# Minibinder substitutions against a HicB family antitoxin

An asparagine on a helix, flanked by glutamates and leucines, marked the site studied on a Duganella HicB family antitoxin from a type II toxin-antitoxin system. All structures and binding effects described here were computed, not measured.

Target sequence: MKIPVVVFKDEGSVFGTCVPDIRGLHSCGRTLDEALQNTCEALRNHIELLLEMGEEVEVHPSPLRDLQSRSDYAGGTWHFLHIEPALLLPQPAAASSLSSKPV

Starting minibinder: MPKGLRKIEVNGNPLYIDDEAPDYTAAMVIEKDDVIFVITVRLKNGKRYVNFRRVADGKAVTVEVKSEEEALKLIREIGKNPEEYFEELLKEQ

Backbone model:
């Protein structure tokens, strides 16, 4: 599954990120690659945490063209994060510790 | 970065908070001594949580806190001695 991410050059030689389809999910890095990797880890953790808390996780990627037209993201560069669709599966035993809790 | 995000520096890492969201999940990744942690601050239905996840083994602990100030204090403390503090939090689970 491909998730749009927008990257900005922030002050102090930091790349900041937004995931428009997941409000509040942000990360950063000293390089573009680090920022994207950190955002991917943050996205995986967001999903795992919601499932652990017994919440449904729905990720509906917006068409990139719609996101690129928004002034909120002007000046950013667009990339895709990749996550396994199986990560989104609910764990009704709850809090099953499959991928999100070590055994 | 989009307007309306508040940037907070914690242990030399930025954390971006969306003050206009009634619920949010804000995350940062820290690396110290070749160990990588994902730290997540979550606001949901007026309750605030800090989650600490070690990337290498996926072990995690979640702590409910009473305020953003408490969340930041907790993140600062783990930043001082990450592995020792994380192991201490795991015992309290």
């Amino acid at each position: 599954m491909k998730i749009p991410v927008v990257v900005f050059k922030d002050e102090g030689s930091v790349f900041g990120t937004c995931v428009p389809d997941i409000r509040g999910l942000h990360s950063c890095g000293r390089t573009l690659d680090e920022a994207l990797q950190n955002t991917c880890e943050a996205l995986r953790n967001h999903i795992e945490l919601l499932l652990e808390m017994g919440e449904e996780v729905e990720v509906h990627p917006s068409p990139l063209r719609d996101l690129q037209s928004r002034s909120d993201y002007a000046g950013g560069t667009w990339h895709f994060l990749h996550i396994e669709p199986a990560l989104l599966l609910p764990q009704p035993a709850a809090a099953s510790s499959l991928s999100s809790k070590p055994v | 970065m989009p307007k309306g995000l508040r940037k907070i520096e914690v242990n030399g890492n930025p954390l971006y908070i969306d003050d206009e969201a009634p619920d949010y999940t804000a995350a940062m990744v820290i690396e110290k001594d070749d160990v990588i942690f994902v730290i997540t601050v979550r606001l949901k239905n007026g309750k605030r949580y800090v989650n600490f996840r070690r990337v290498a083994d996926g072990k995690a602990v979640t702590v409910e806190v009473k305020s953003e100030e408490e969340a930041l204090k907790l993140i600062r403390e783990i930043g001082k001695n990450p592995e020792e503090y994380f192991e201490e939090l795991l015992k309290e689970q």

That asparagine, target N45, initially formed hydrogen bonds with binder T40, N51 and R53, while the binder's N-terminal region lay against the target's strands. Each variant was built on and compared with the reference, the best design up to that point. All substitutions were in the binder.

## G12->Y

Loop residue G12 had no lasting target contact. Tyrosine was strongly disfavored by the calculation, and no reliable binding arrangement emerged. The loop may have needed glycine's flexibility or small size.

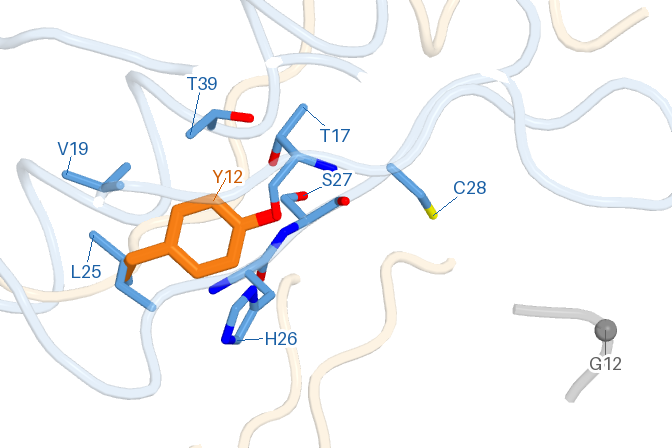
G12->Y overlaid on the earlier pose near target H26, S27 and C28, with the old residue gray, the new one orange and target residues blue. Only one of the repeated predictions is pictured each time, with dashes for its possible hydrogen bonds; the text goes by what most predictions agree on, which may be fewer bonds.

## M28->P

M28, in a loop, made no persistent contact with the target. Proline was predicted to strengthen binding, and the variant became the reference. P28 made no lasting contact either, but binder Y16 gained packing against target G16, and binder E20 a salt bridge to target R23. Proline possibly helped by stiffening the loop.

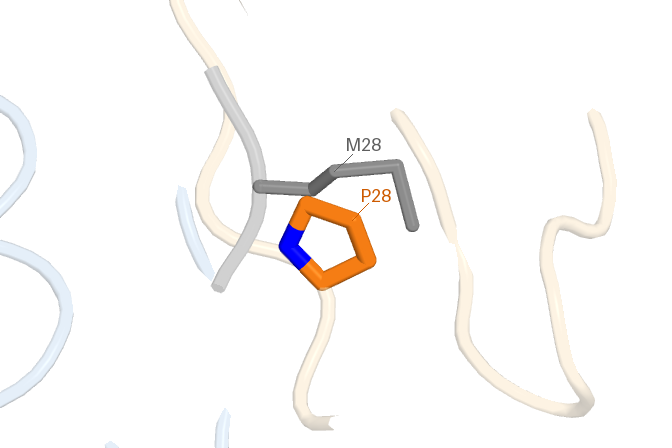
M28->P, with no target residue near enough to draw.

## R42->E

R42, on strand 4, lay against target L50 and M53 and paired with target E55. The predicted effect of glutamate was strongly negative. E42 instead contacted target H46 and L49, hydrogen-bonding to the histidine. Reversing the charge and shortening the side chain probably cost both the salt bridge and useful hydrophobic contact.

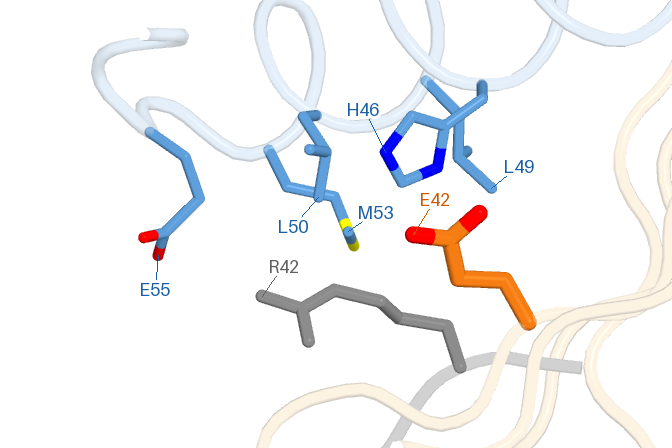
R42->E with target H46, L49, L50, M53 and E55.

## N51->H

On strand 5, N51 hydrogen-bonded to target N45 and rested on target L49. The histidine variant was predicted to bind worse. H51 kept the leucine contact but not the hydrogen bond, suggesting that its rigid ring was poorly placed to engage the asparagine.

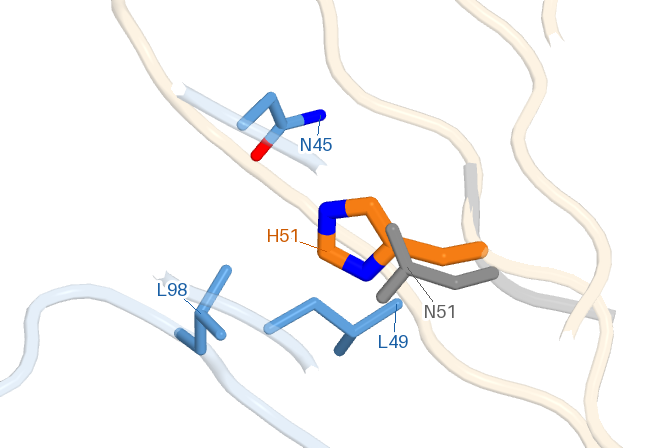
N51->H beside target N45 and L49.

## R53->H

R53, also on strand 5, packed against and hydrogen-bonded to target N45 and formed a salt bridge with target E52. Histidine was computed to be unfavorable. It preserved the N45 interactions but lost the salt bridge, presumably because it was shorter and largely uncharged.

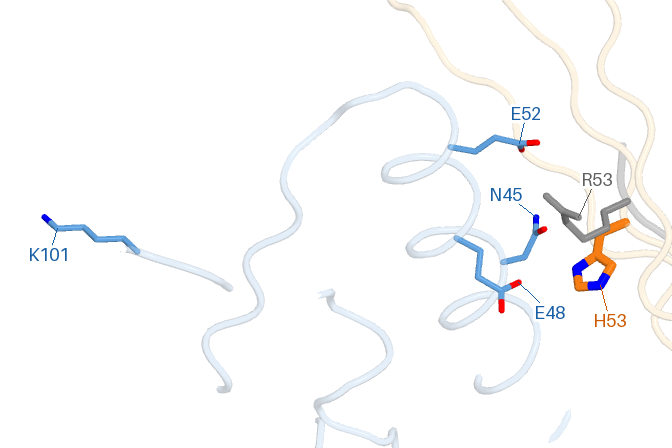
R53->H with target N45, E48 and E52.

## D23->V

Loop residue D23 only grazed target R23, G24 and H46. Valine was predicted to weaken binding. It packed against target H46, but binder E20 lost its salt bridge to target R23, and binder M1 left target G16 and C18. The small hydrophobic contact apparently offered too little in return.

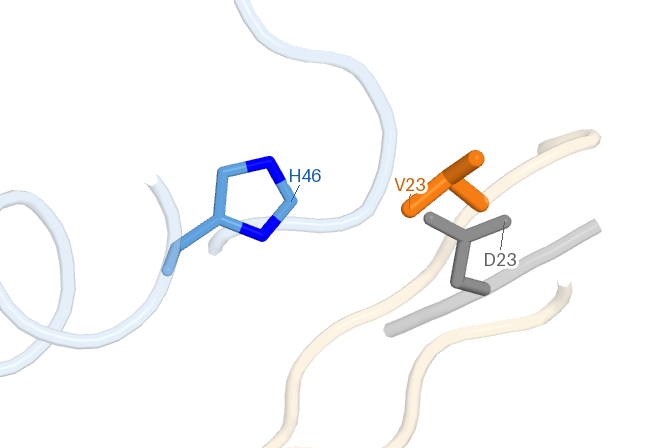
D23->V beside target H46.

## N13->R and A27->S

N13, on strand 2, brushed target C28, and A27, on strand 3, lightly touched target H26 through C28. The pair was disfavored by the calculation. The binder shifted, S27 made only faint contacts, and R13 paired with target E34 but approached target R30. Repulsion between the arginines may have contributed, although neither substitution was tested alone.

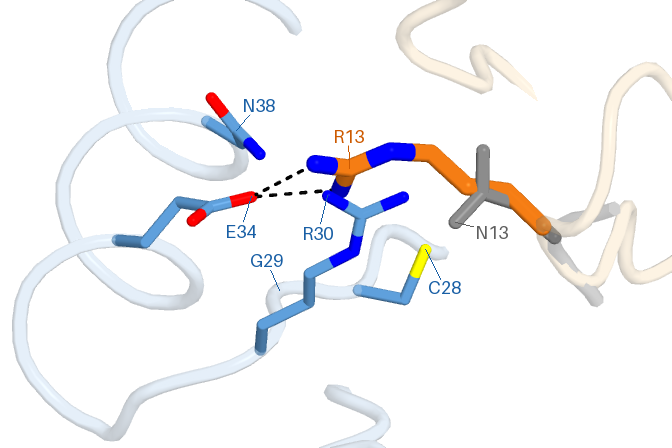
N13->R near target C28, R30 and E34.

## D18->W

D18, in a loop, lay against target R23 and formed a salt bridge with it. Tryptophan was computed to be highly unfavorable, leaving no dependable model of the complex. A bulky neutral ring probably could not replace a compact acid beside that arginine.

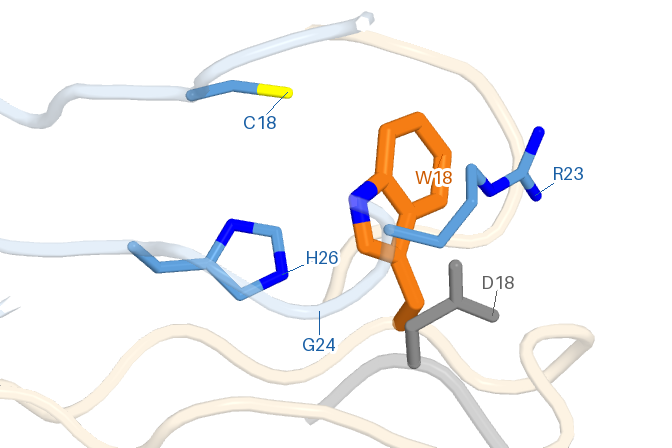
D18->W with target R23, G24 and H26.

## E20->Y and V55->F

Both positions were in loops: E20 paired with target R23, and V55 scarcely reached target E41. The variant was predicted to bind much worse. Y20 only skimmed the arginine, F55 packed against the glutamate, and binder N51 lost its hydrogen bond to target N45. Losing these polar interactions was a plausible cause, though the substitutions' effects could not be separated.

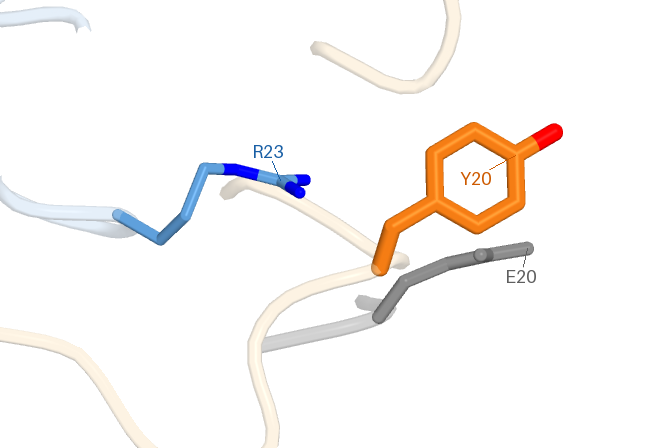
E20->Y beside target R23.

## P2->L and I17->F

P2, in the N-terminal loop, rested on target F8, C18 and Y73, while I17, on strand 2, had no regular target contact. Their combined predicted effect was negative. The binder moved, L2 lay against target F8, D10 and G16, and F17 stayed out of the interface. Either a poorer N-terminal fit or altered packing within the binder could have been responsible.

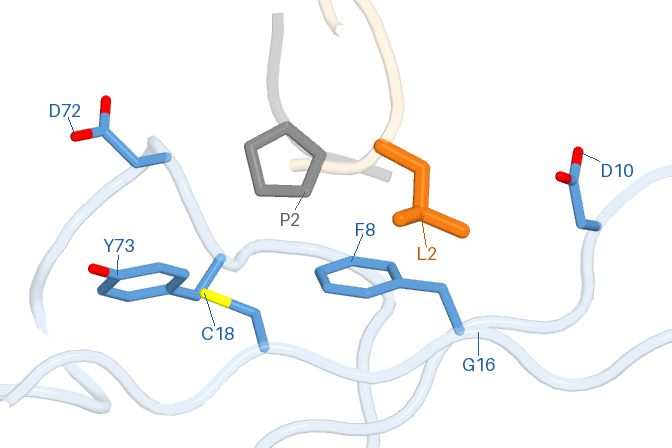
P2->L among target F8, D10, G16, C18 and Y73.

## D23->Q and N51->R

D23 lay at the fringe of target R23, G24 and H46, and N51 contacted target N45 and L49. This combination was favored by the calculation and became the reference.

In a shifted pose, Q23 packed against target H46 and L50, while R51 lay along target N45 and formed salt bridges with target E48 and E52. Binder A27 gained a backbone hydrogen bond to target H26, although binder E20 lost its salt bridge. Longer side chains may have reached partners that valine and histidine had missed, but neither substitution could be credited alone.

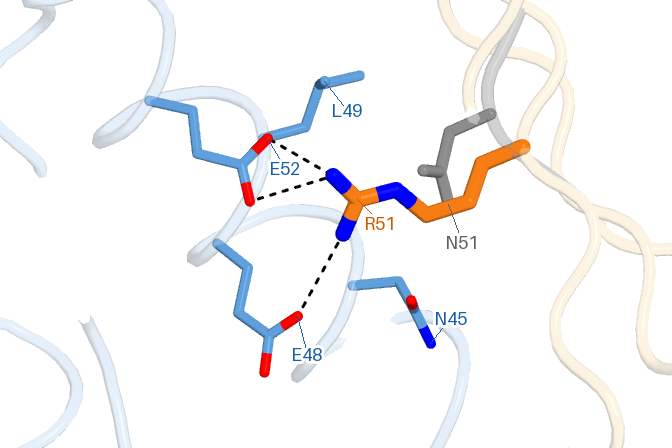
N51->R with target N45, E48, L49 and E52, the old binder overlaid on the new pose.

## A26->E

A26, on strand 3, made only glancing contact with target H26. Glutamate was predicted to weaken binding. It merely brushed target G24 and H26 and found no charged partner. A larger polar group may have been poorly accommodated where the strands met.

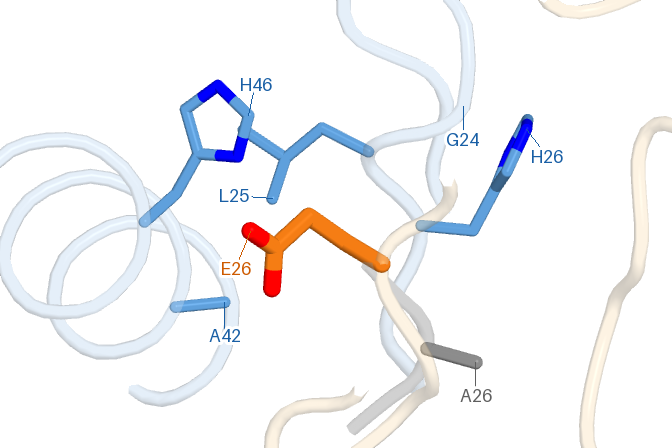
A26->E near target G24, L25 and H26.

## A56->S

Loop residue A56 had no sustained target contact. Serine was computed to be favorable and was carried forward in the new reference. S56 also stayed out of the interface. Binder A27 exchanged a backbone hydrogen bond to target S27 for packing against it, and binder Q23 lost contact with target L50. These changes did not clearly explain the gain.

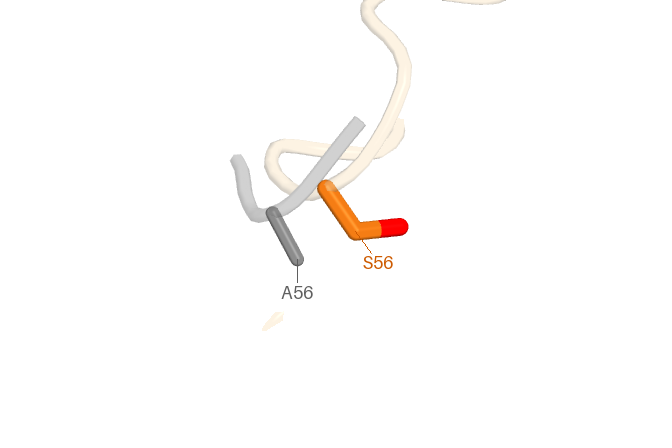
A56->S, with no target residue close enough to show.

## N13->S and A21->K

In this reference, N13 hydrogen-bonded to target R30, and loop residue A21 rested against target R23. The calculation strongly disfavored the pair. S13 lost its target contact, while K21 remained against the arginine. The missing hydrogen bond, the adjacent positive charges, or both could have accounted for the result.

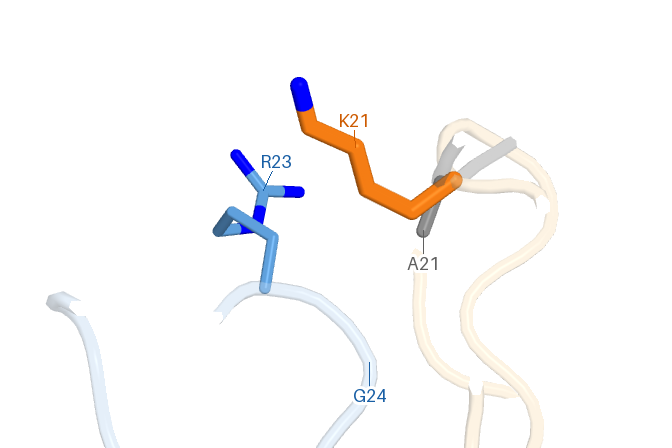
A21->K beside target R23 and G24.

## A26->T

A26 still lay in marginal contact with target H26. With threonine, the design was predicted to bind worse. T26 touched target H26 and S27 only lightly, and binder Y16 and V29 lost their packing against target C28. As with glutamate, the position seemed to suit a small alanine better.

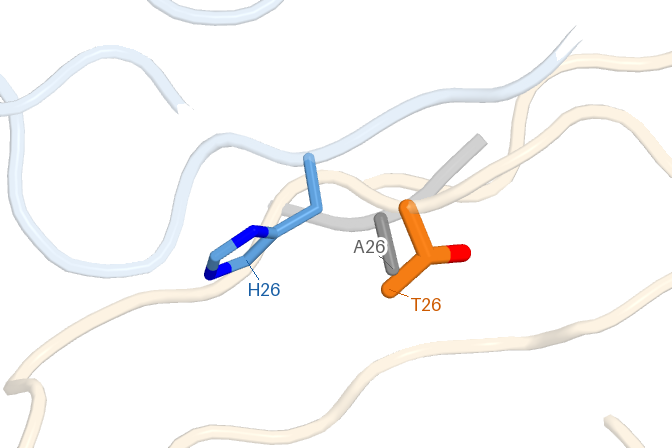
A26->T beside target H26.

## E31->Y

E31, in a loop, formed a salt bridge with target R30. The predicted effect of tyrosine was negative. Y31 had no lasting target contact, and binder T25 lost its backbone hydrogen bond to target H26. The charge pair may have helped hold the strands in alignment.

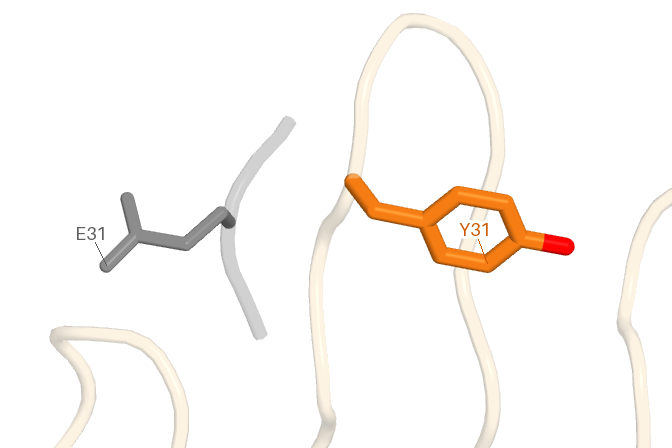
E31->Y, with the old binder overlaid on the new pose and no target residue near enough to draw.

## The final design and the target's preferences

The best design carried D23->Q, M28->P, N51->R and A56->S. It was predicted to bind far better than the start, with a confidently modelled interface.

Final sequence: MPKGLRKIEVNGNPLYIDDEAPQYTAAPVIEKDDVIFVITVRLKNGKRYVRFRRVSDGKAVTVEVKSEEEALKLIREIGKNPEEYFEELLKEQ

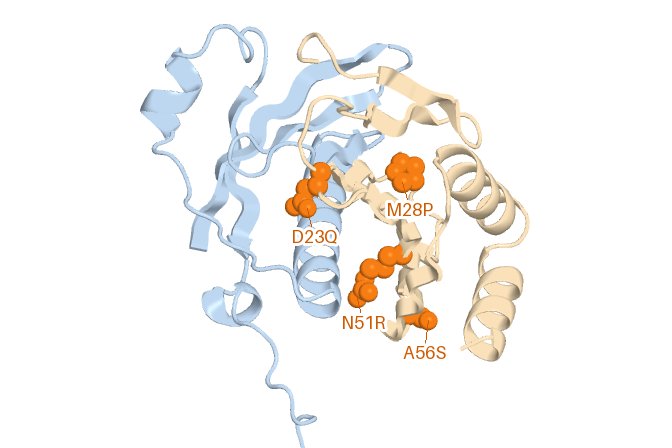
The final complex, with the target pale blue, the binder pale orange and side chains that differ from the start as orange spheres.

Along the target's strands, the predictions favored backbone pairing of binder T25 and A27 with target G24 and H26, with a small residue between them at binder position 26. Binder M1, P2, L5 and Y16 covered the surface around target F8, C18 and H26. On the target's helix, hydrophobic binder F37, I39, V41 and L43 ran from target N38 to M53, a stretch first contacted by binder V38, T40 and R42.

The calculations also favored complementary charges: long, basic side chains at binder 51 and 53 to engage target N45 and its neighboring glutamates, and acids at binder 18 and 31 facing target R23 and R30. Proline at 28 and serine at 56 were preferred without direct contact. The predictions argued against aromatic replacements for those acids or for binder G12, histidine at binder 51 or 53, and an acid at binder 42. Less certainly, since the evidence came from paired substitutions, they disfavored positive charges beside the target's arginines.